The surface this binder covers is a patchwork of loops, several bearing prolines, together with a short helix and parts of neighbouring strands. It belongs to an N-acetyltransferase domain-containing protein from Alphaproteobacteria, and the sequence shown may be a single domain of that protein.

Target sequence: MQVRTAETGDAEAMSRILKAITAATGRERPSDVAFVLSTYVRHPAGILCSVAVSELNEVVGFQSLIRAVPGNPYDVEAGGGIIGTHIDPLAHRAGIGKALFAISRAAAASAGFERIDAKIGRGNHAALRYYEALSFRTYREEADAIHKVFEVTTEAS

The binder is a 66-residue minibinder that meets this surface mainly with its second helix and C-terminal tail.

Starting sequence: MSEEKKERLLNILYRLAKKKGLSDEEAEEFVAYQFYMIDARGDFKDEDYSEEGVERYFKRYFAPYD

This is the structural model for those sequences.
Amino acid sequence: MQVRTAETGDAEAMSRILKAITAATGRERPSDVAFVLSTYVRHPAGILCSVAVSELNEVVGFQSLIRAVPGNPYDVEAGGGIIGTHIDPLAHRAGIGKALFAISRAAAASAGFERIDAKIGRGNHAALRYYEALSFRTYREEADAIHKVFEVTTEAS
Amino acid sequence: MSEEKKERLLNILYRLAKKKGLSDEEAEEFVAYQFYMIDARGDFKDEDYSEEGVERYFKRYFAPYD
Repeated sequence: MQVRTAETGDAEAMSRILKAITAATGRERPSDVAFVLSTYVRHPAGILCSVAVSELNEVVGFQSLIRAVPGNPYDVEAGGGIIGTHIDPLAHRAGIGKALFAISRAAAASAGFERIDAKIGRGNHAALRYYEALSFRTYREEADAIHKVFEVTTEAS
Repeated sequence: MSEEKKERLLNILYRLAKKKGLSDEEAEEFVAYQFYMIDARGDFKDEDYSEEGVERYFKRYFAPYD
């Protein structure tokens, strides 16, 4: 399995992953190719969107890192990163999310971010466990969502 | 999108940014970001050209979370 930067040609595979997640979880959200392009591949505040590619050359997950602009729809502090993680629910390979985060964490450090924010649906127990295993901590709770933060440190320092 | 509709949307977005308390600099960034997101989808309808319509559109499409 390899992790690389998402390209416009990945948008259909990424869309299929989002639709598979909706089918598996019942969570409705935009998943069309235009949404994928605008939100993940070509996000105007995008720092990095990466894909995990299997040995069969199939995209099995992706992770986006964007800069938190003022007034962002997540209502998080401007200047840090906002992360989103999407893994094909049928992918059984361990470590997809960990491999994605290693690349995103490095990109956040290179961009000079001190924090990475994740907003997670309260019922998304898999995502909650994922971010907790990566040492994200909860810092804000809402009726339908939990906010977790990762404090970026430079490992060379 | 026609130039007339583009101008109308940009004005709505700027008013929303100021209502959020953003400085002029922050408002420019907000407007550029939100305009791009709306325009890239291509599904913004005539009935959406109002502050209420834009806010409804934002909530539907601009806060995907895990």

All structures and outcomes here come from computation, not from experiment. Every substitution is in the binder, and each trial is compared with the baseline, the best design so far. Substitutions come in pairs, so an outcome belongs to both together.

Trial 1. Do Ala40 to Met and Arg41 to Ala improve recognition of the target?

Result: No, predicted recognition worsens, and the baseline stays. In the second helix, Ala40 only grazes target Ser38, while Arg41 forms a salt bridge with target Asp32. Alanine cannot make that bridge, which may matter, but the variant's placement is too uncertain to tell.

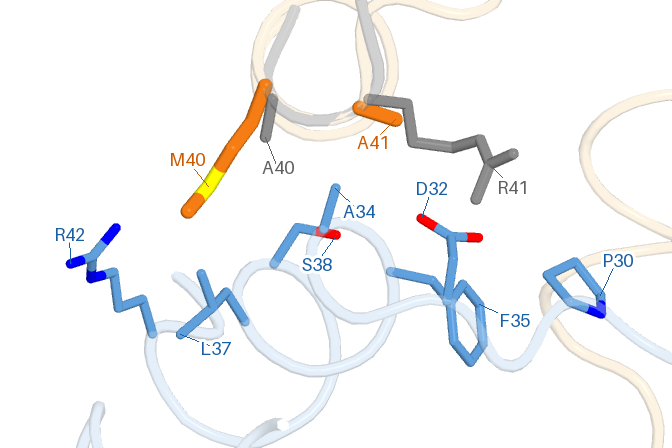
Ala40 to Met and Arg41 to Ala near target Asp32, Phe35 and Ser38, with old side chains gray, new ones orange and target residues blue. Here and below, any dashes link polar atoms that lie close in one sampled model; the text goes by what most predictions agree on, which may be fewer bonds.

Trial 2. What is the expected binding outcome of Leu22 to Phe and Tyr65 to Arg?

Result: Probably unchanged binding, so neither is kept. Leu22, in a loop, rests on target Pro70. Tyr65, in the tail, lies against target Lys119, Ile120, Gly121 and Ala145 and hydrogen-bonds to Asp144. The variant has no reliable modelled position, so the tie says little about how either new residue fits.

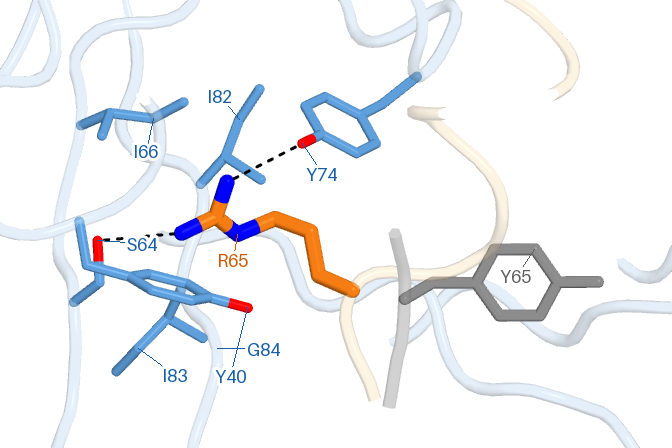
Tyr65 to Arg, with target Tyr40, Tyr74 and Ile83.

Trial 3. Do Tyr33 to Val and Tyr65 to Phe make the binder bind better?

Result: Yes, predicted binding rises greatly, and this pair enters the baseline. In the second helix, Val33 gives up tyrosine's hydrogen bond to target His43 and its contact with Pro73, keeps Pro44 and adds Val69. Phe65 keeps the ring's contacts with target Lys119 to Gly121 and Ala145, without the bond to Asp144. Nonpolar fit may count for more here than either hydroxyl.

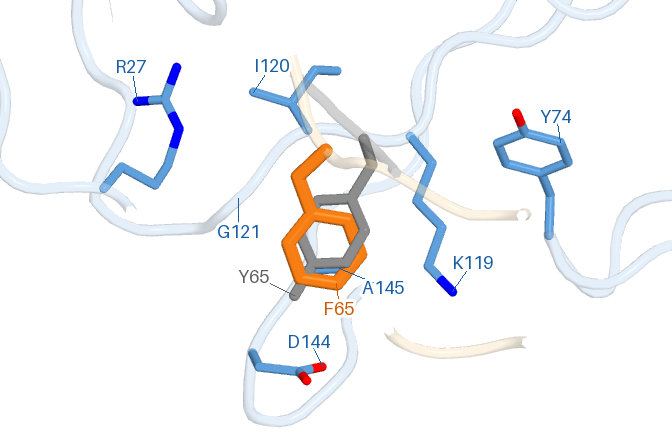
Tyr65 to Phe, with target Lys119, Ile120, Gly121, Asp144 and Ala145.

Trial 4. Does the variant with Phe30 to Leu and Phe65 to Leu weaken or strengthen the association?

Result: It is predicted to do neither, and is set aside. Leu30 touches target Gly71 just as phenylalanine does. Leu65 loses the ring's packing, but its backbone bonds to target Arg29. Binder Pro64 moves against target Lys119 and Gly121, perhaps compensating.

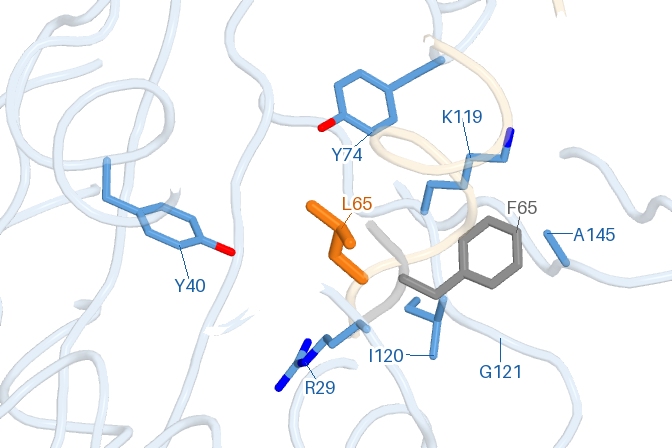
Phe65 to Leu, with target Arg29, Lys119, Ile120 and Gly121.

Trial 5. Do Gln34 to Lys and Pro64 to Leu confer improved recognition?

Result: No, recognition is computed to worsen, and the baseline holds. Gln34 leans on target Pro73, which lysine scarcely reaches. Leu64 finds target Arg29, but binder Tyr61 loses target Pro30. Proline restricts the backbone, so removing it may disturb the way the tail leaves the third helix.

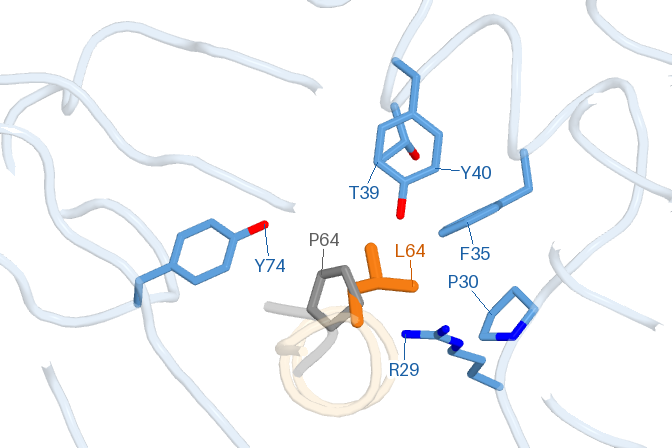
Pro64 to Leu, with target Arg29, Pro30, Phe35 and Tyr74.

Trial 6. What binding outcome is expected from Met37 to Tyr and Arg41 to Tyr?

Result: Probably much diminished binding, so both are dropped. Met37 nestles among target Ser38, Thr39, His43 and Pro44, and in this baseline Arg41 hydrogen-bonds to target Ser38 and Thr39. Two stiff rings may fit poorly in place of these flexible chains, though the variant gives no dependable pose to check.

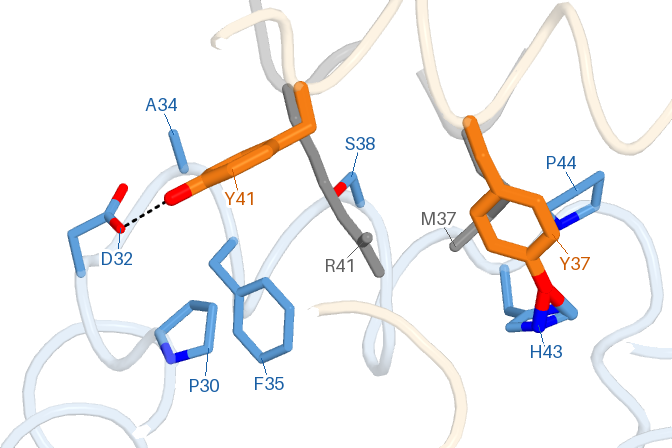
Met37 to Tyr and Arg41 to Tyr, with target Phe35, Ser38, His43 and Pro44.

Trial 7. Do Lys20 to Glu and Ala63 to Leu help the binder bind?

Result: No, the model has it binding worse, and neither is retained. Lys20, in the first helix, touches target Gly71, whereas glutamate finds no steady partner. Ala63 sits against target Pro73, but leucine merely brushes Glu28. The tail seems displaced: binder Asp66 gains a salt bridge with target Arg29 while losing hydrogen bonds to Thr85, Asn124 and Tyr131.

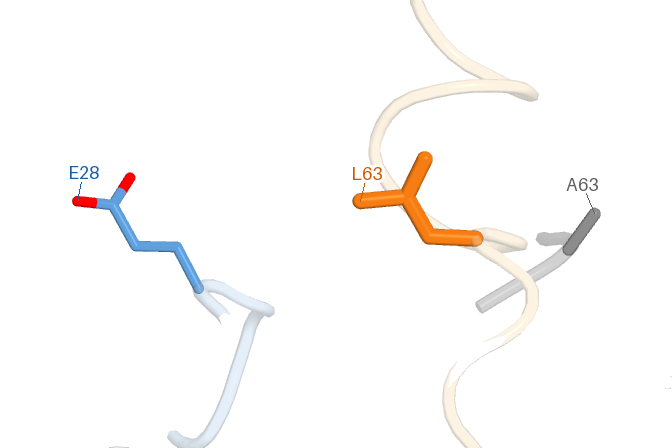
Ala63 to Leu near target Glu28, with the old binder laid onto the new pose.

Trial 8. Do Met37 to Tyr and Phe65 to Pro weaken or strengthen the association?

Result: They weaken it greatly in the prediction, leaving the baseline in place. Tyr37 keeps target Thr39 and His43 but loses Ser38 and Pro44. Pro65 touches target Tyr74 and Lys119 but leaves Ile120, Gly121 and Ala145. Binder Pro64 picks up some nearby contacts, apparently too little to offset these losses.

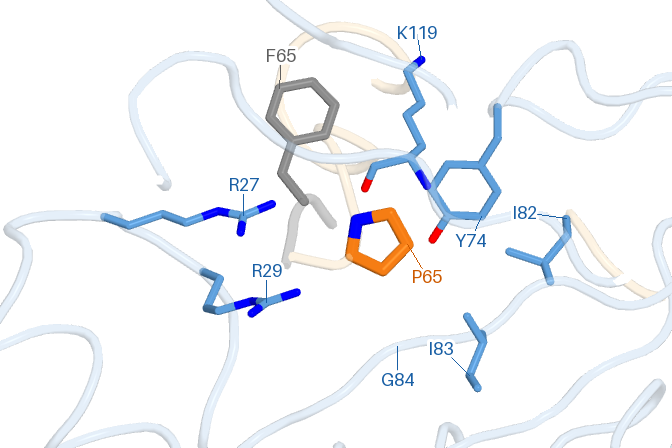
Phe65 to Pro, with target Arg27, Arg29, Tyr74 and Lys119.

Trial 9. Is recognition improved by Glu29 to Trp and Ala63 to Val?

Result: No, predicted recognition declines, and the pair is discarded. Glu29, in the second helix, forms a salt bridge with target Arg67. Tryptophan spreads over target Arg67, Val69 and Pro70 but offers no opposite charge. Val63 loses alanine's contact with target Pro73, so either change could be responsible.

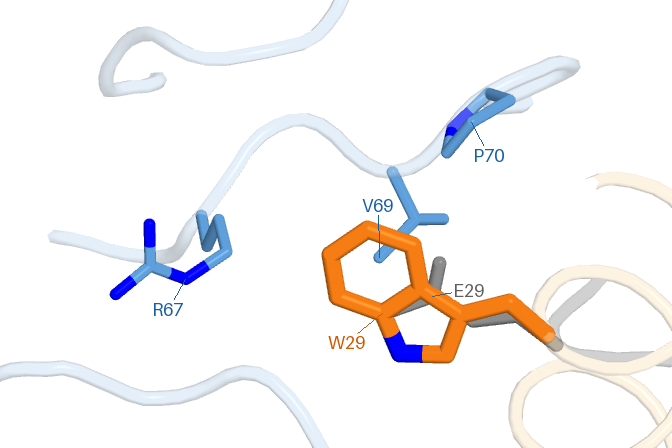
Glu29 to Trp, with target Arg67, Val69 and Pro70.

Trial 10. What is the expected effect on binding of Tyr36 to Glu and Phe58 to Ile?

Result: Probably improved binding, and this becomes the baseline. Glu36 still meets target Pro44, and Ile58, in the third helix, still meets target Pro73, so these contacts do not explain the gain. Smaller side chains may let the binder settle differently: its Pro64 now touches target Thr39 and makes a backbone hydrogen bond to Tyr74, although its Met37 leaves target Ser38 and Thr39.

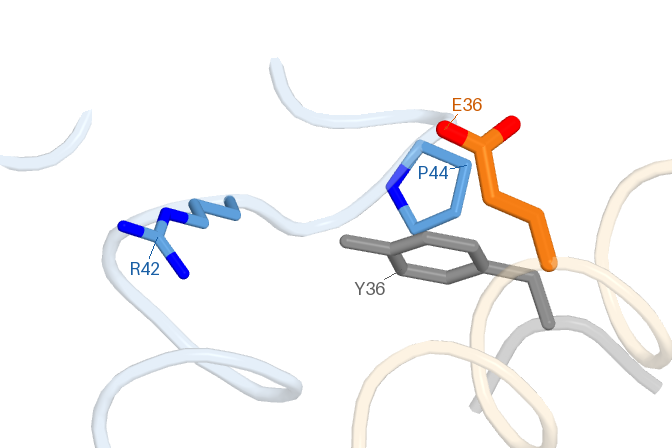
Tyr36 to Glu, with target Arg42 and Pro44.

Trial 11. Do Leu22 to Ser and Glu29 to Ile make binding better?

Result: No, predicted binding is far worse, and the baseline stands. Leu22 covers target Pro70 and Gly71, while the small, polar serine hardly reaches Pro70. Ile29 keeps target Val69 but loses Pro70 and the salt bridge with Arg67. This target loop probably suffers from losing nonpolar cover and a charge partner at once.

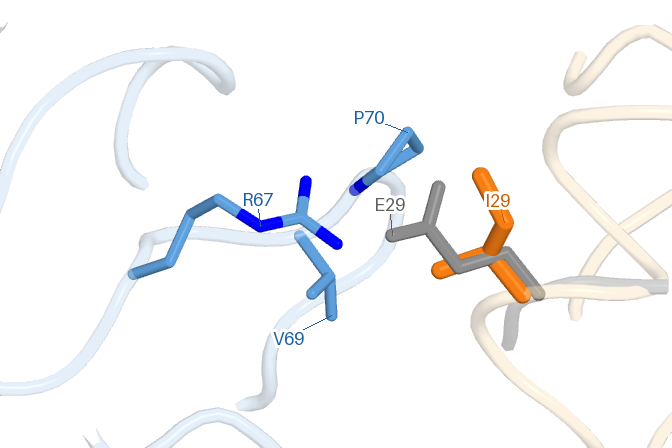
Glu29 to Ile, with target Arg67, Val69 and Pro70.

Trial 12. Is the association weakened or strengthened by Phe65 to Tyr and Asp66 to Gly?

Result: It is computed to weaken sharply, so neither carries forward. Tyr65 regains the hydrogen bond to target Asp144 but loses Ile120. Asp66, the binder's terminal residue, touches target Gly84 and Ile120 and hydrogen-bonds to Arg27, Thr85, Lys119, Gly121 and Tyr131. Glycine keeps only part of this network, through its backbone, which plausibly loosens the tail.

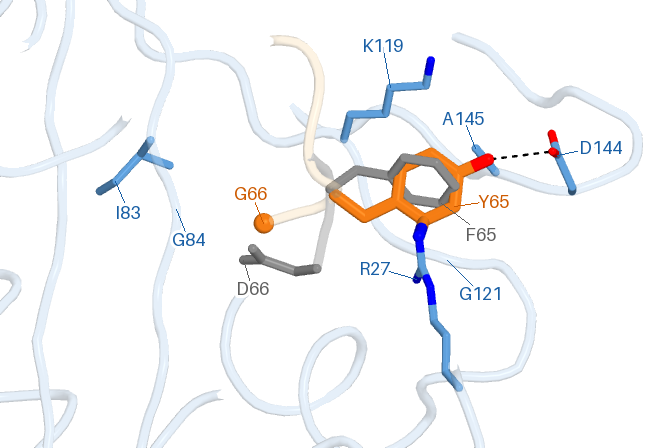
Asp66 to Gly and Phe65 to Tyr, with target Arg27, Gly84, Lys119, Gly121 and Asp144.

Trial 13. Do Glu29 to Gly and Phe62 to Asp give better recognition?

Result: No, modelled recognition falls steeply, and the baseline is unchanged. Gly29 loses the salt bridge with target Arg67 and the contacts with Val69 and Pro70, and glycine also tends to destabilize helices. Asp62, like the phenylalanine before it, only skims target Pro73 and Tyr74, but it places a charge beside those rings.

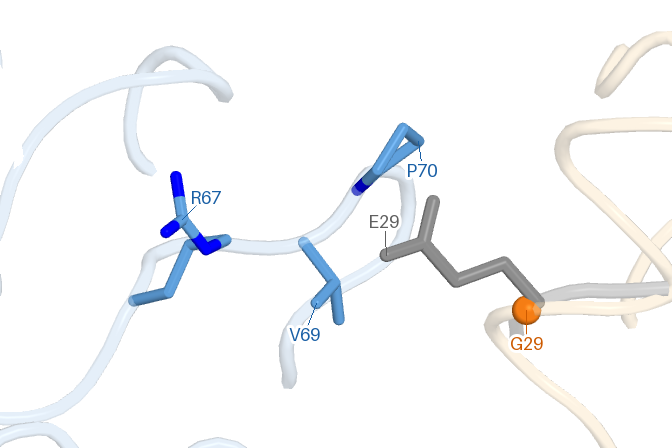
Glu29 to Gly, with target Arg67, Val69 and Pro70.

Trial 14. How is binding expected to respond to Phe62 to Met and Asp66 to Arg?

Result: It probably diminishes, and both are left behind. Met62 makes closer contact with target Pro73. Arg66 reaches target His86 and Ala127, but loses the backbone pairing with Lys119 and Gly121 and brings positive charge close to Arg27 and Arg29. Repulsion is a likely cost in a site that suits an acid.

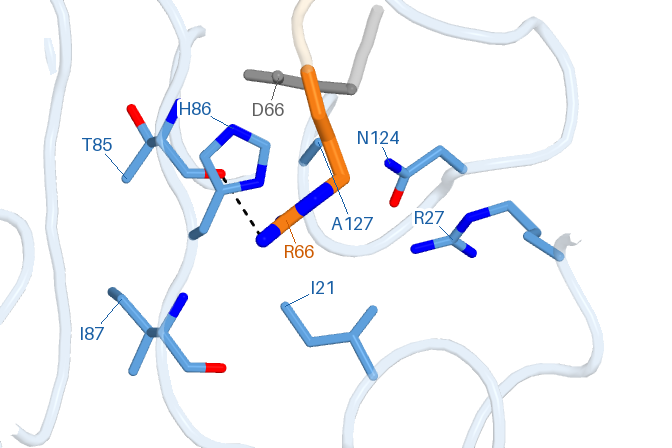
Asp66 to Arg, with target Arg27, Thr85, His86 and Ala127.

Trial 15. Does the binder bind better with Ile58 to Trp and Ala63 to Leu?

Result: No, it is predicted to bind worse, so the baseline remains. Ile58 and Ala63 both rest against target Pro73, and neither larger replacement holds a steady target contact. Binder Pro64 also loses target Phe35 and Thr39. The extra bulk may push this part of the binder out of position.

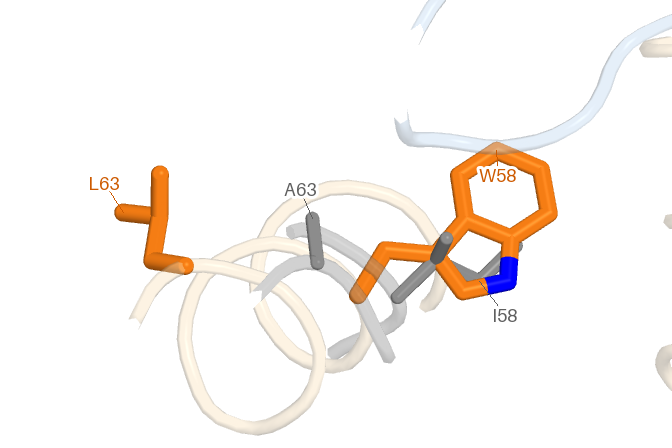
Ala63 to Leu and Ile58 to Trp, with the old binder laid onto the new pose and no target residue close enough to draw.

Trial 16. Do Glu26 to Asp and Phe62 to Tyr weaken or strengthen the association?

Result: They weaken the predicted association and are not adopted. Asp26 keeps glutamate's contact with target Pro70. Tyr62 touches more than phenylalanine does, reaching target His43, Asn72, Pro73 and Tyr74. However, binder Pro64 loses target Thr39 and binder Phe65 loses its packing against target Arg27, so the local gain may come at the tail's expense.

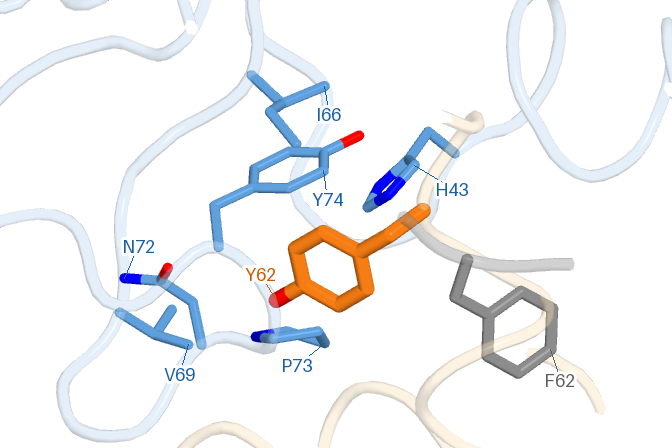
Phe62 to Tyr, with target His43, Asn72, Pro73 and Tyr74.

Trial 17. Do Phe30 to Asn and Met37 to Phe confer improved recognition?

Result: Yes, predicted recognition improves greatly, making this the baseline. Where Phe30 simply lies against target Gly71, Asn30 hydrogen-bonds to the backbone of Pro70 and Gly71. An amide suits a loop's exposed backbone groups. Phe37 keeps target Pro44 and trades His43 for Ser38. Binder Lys20 and Arg41 also gain hydrogen bonds, to target Gly71 and Ser38 respectively, so the benefit may be spread across both sites.

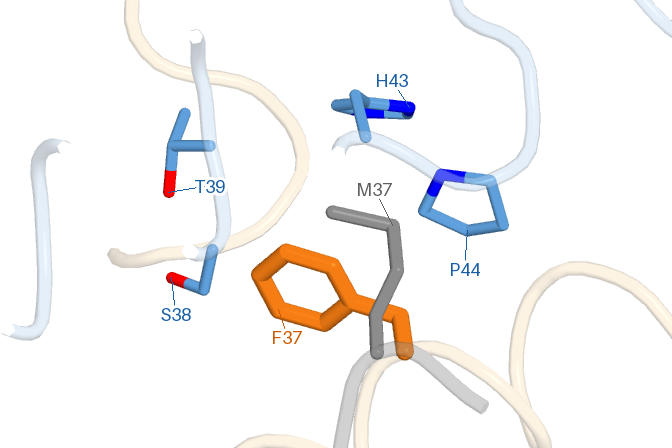
Met37 to Phe, with target Ser38, Thr39, His43 and Pro44.

Trial 18. What is the expected binding outcome of Val31 to Ala and Phe65 to Leu?

Result: Probably much diminished binding, and the baseline is kept. Neither residue at position 31 steadily touches the target, though valine may support the binder's fold. Leu65 keeps target Lys119, Gly121 and Ala145 but loses Arg27 and Ile120. The same leucine is part of a neutral pair in trial 4, so the drop may depend on Ala31 or on the changed baseline.

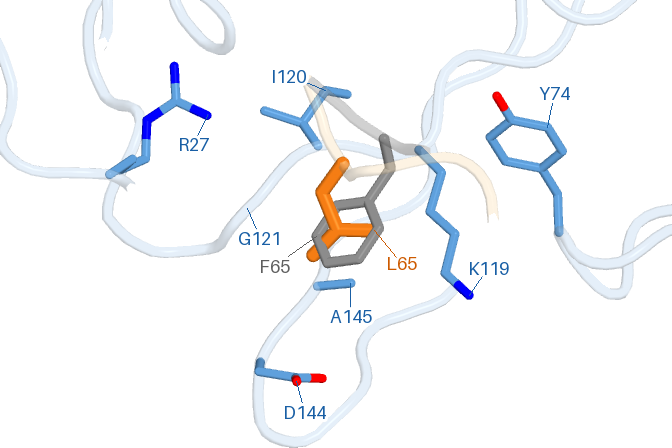
Phe65 to Leu, with target Arg27, Lys119, Ile120, Gly121 and Ala145.

Trial 19. Do Tyr61 to Thr and Phe62 to Met make the binder bind better?

Result: No, computed binding is worse, and neither is kept. Tyr61 lies against target Pro30 and Phe35, with a backbone hydrogen bond to Thr39, whereas threonine only just reaches Phe35. Met62 touches target Pro73 and Tyr74 but loses the hold that Phe62 has on His43 in this baseline. Binder Arg60 and Pro64 lose contacts too, suggesting that the rings help seat the end of the third helix.

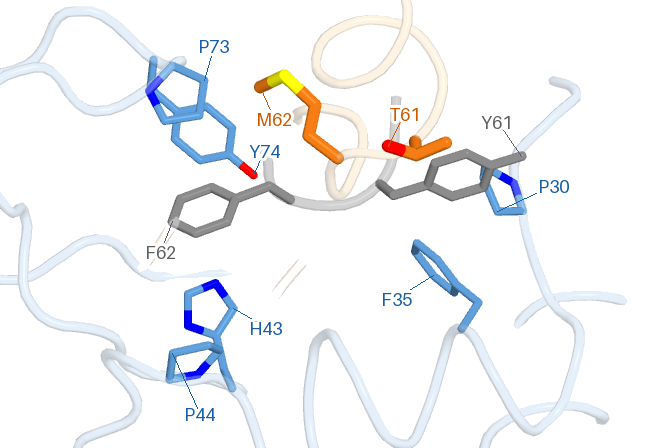
Phe62 to Met and Tyr61 to Thr, with target Pro30, Phe35, His43 and Pro73.

The best design overall comes from trial 17. It carries Phe30 to Asn, Tyr33 to Val, Tyr36 to Glu, Met37 to Phe, Phe58 to Ile and Tyr65 to Phe. It is predicted to bind far better than the starting design, with a confidently modelled interface.

Final sequence: MSEEKKERLLNILYRLAKKKGLSDEEAEENVAVQFEFIDARGDFKDEDYSEEGVERYIKRYFAPFD

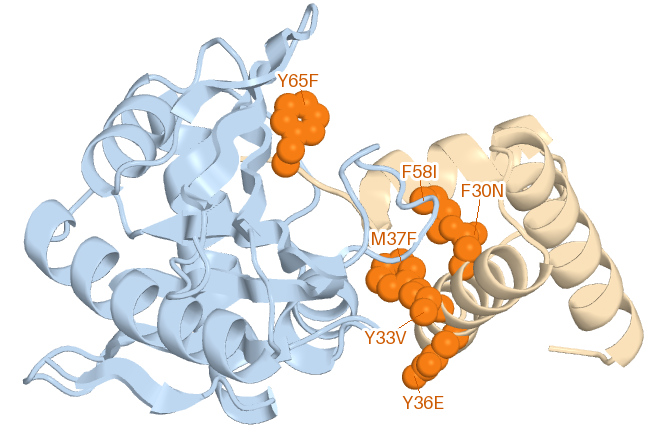
The whole final complex, with the target pale blue, the binder pale orange and side chains that differ from the start as orange spheres.

For the binder's tail, the predictions favor Pro64 against target Phe35 and Thr39, a phenylalanine at 65 across target Lys119 to Gly121, and an acidic Asp66 that hydrogen-bonds to target Thr85 and Tyr131 near Arg27.

Around target Pro70 and Gly71, they favor the binder's nonpolar Leu22, with Lys20 and Asn30 bonding to the target backbone and Glu29 pairing with target Arg67. Target Pro44 is best met by the binder's Val33, Glu36 and Phe37, with Arg41 reaching target Ser38. Target Pro73 suits the modest size of binder Ile58 and Ala63, while the rings of binder Tyr61 and Phe62 cover target Pro30, Phe35 and His43.

Bearing in mind that each substitution is tested with a partner, the predictions advise against removing the acid at binder position 29 or 66, enlarging Ala63, shrinking Tyr61, or placing tyrosine at 37 or proline at 65. They also discourage pursuing extra contact at one position when it unseats the tail.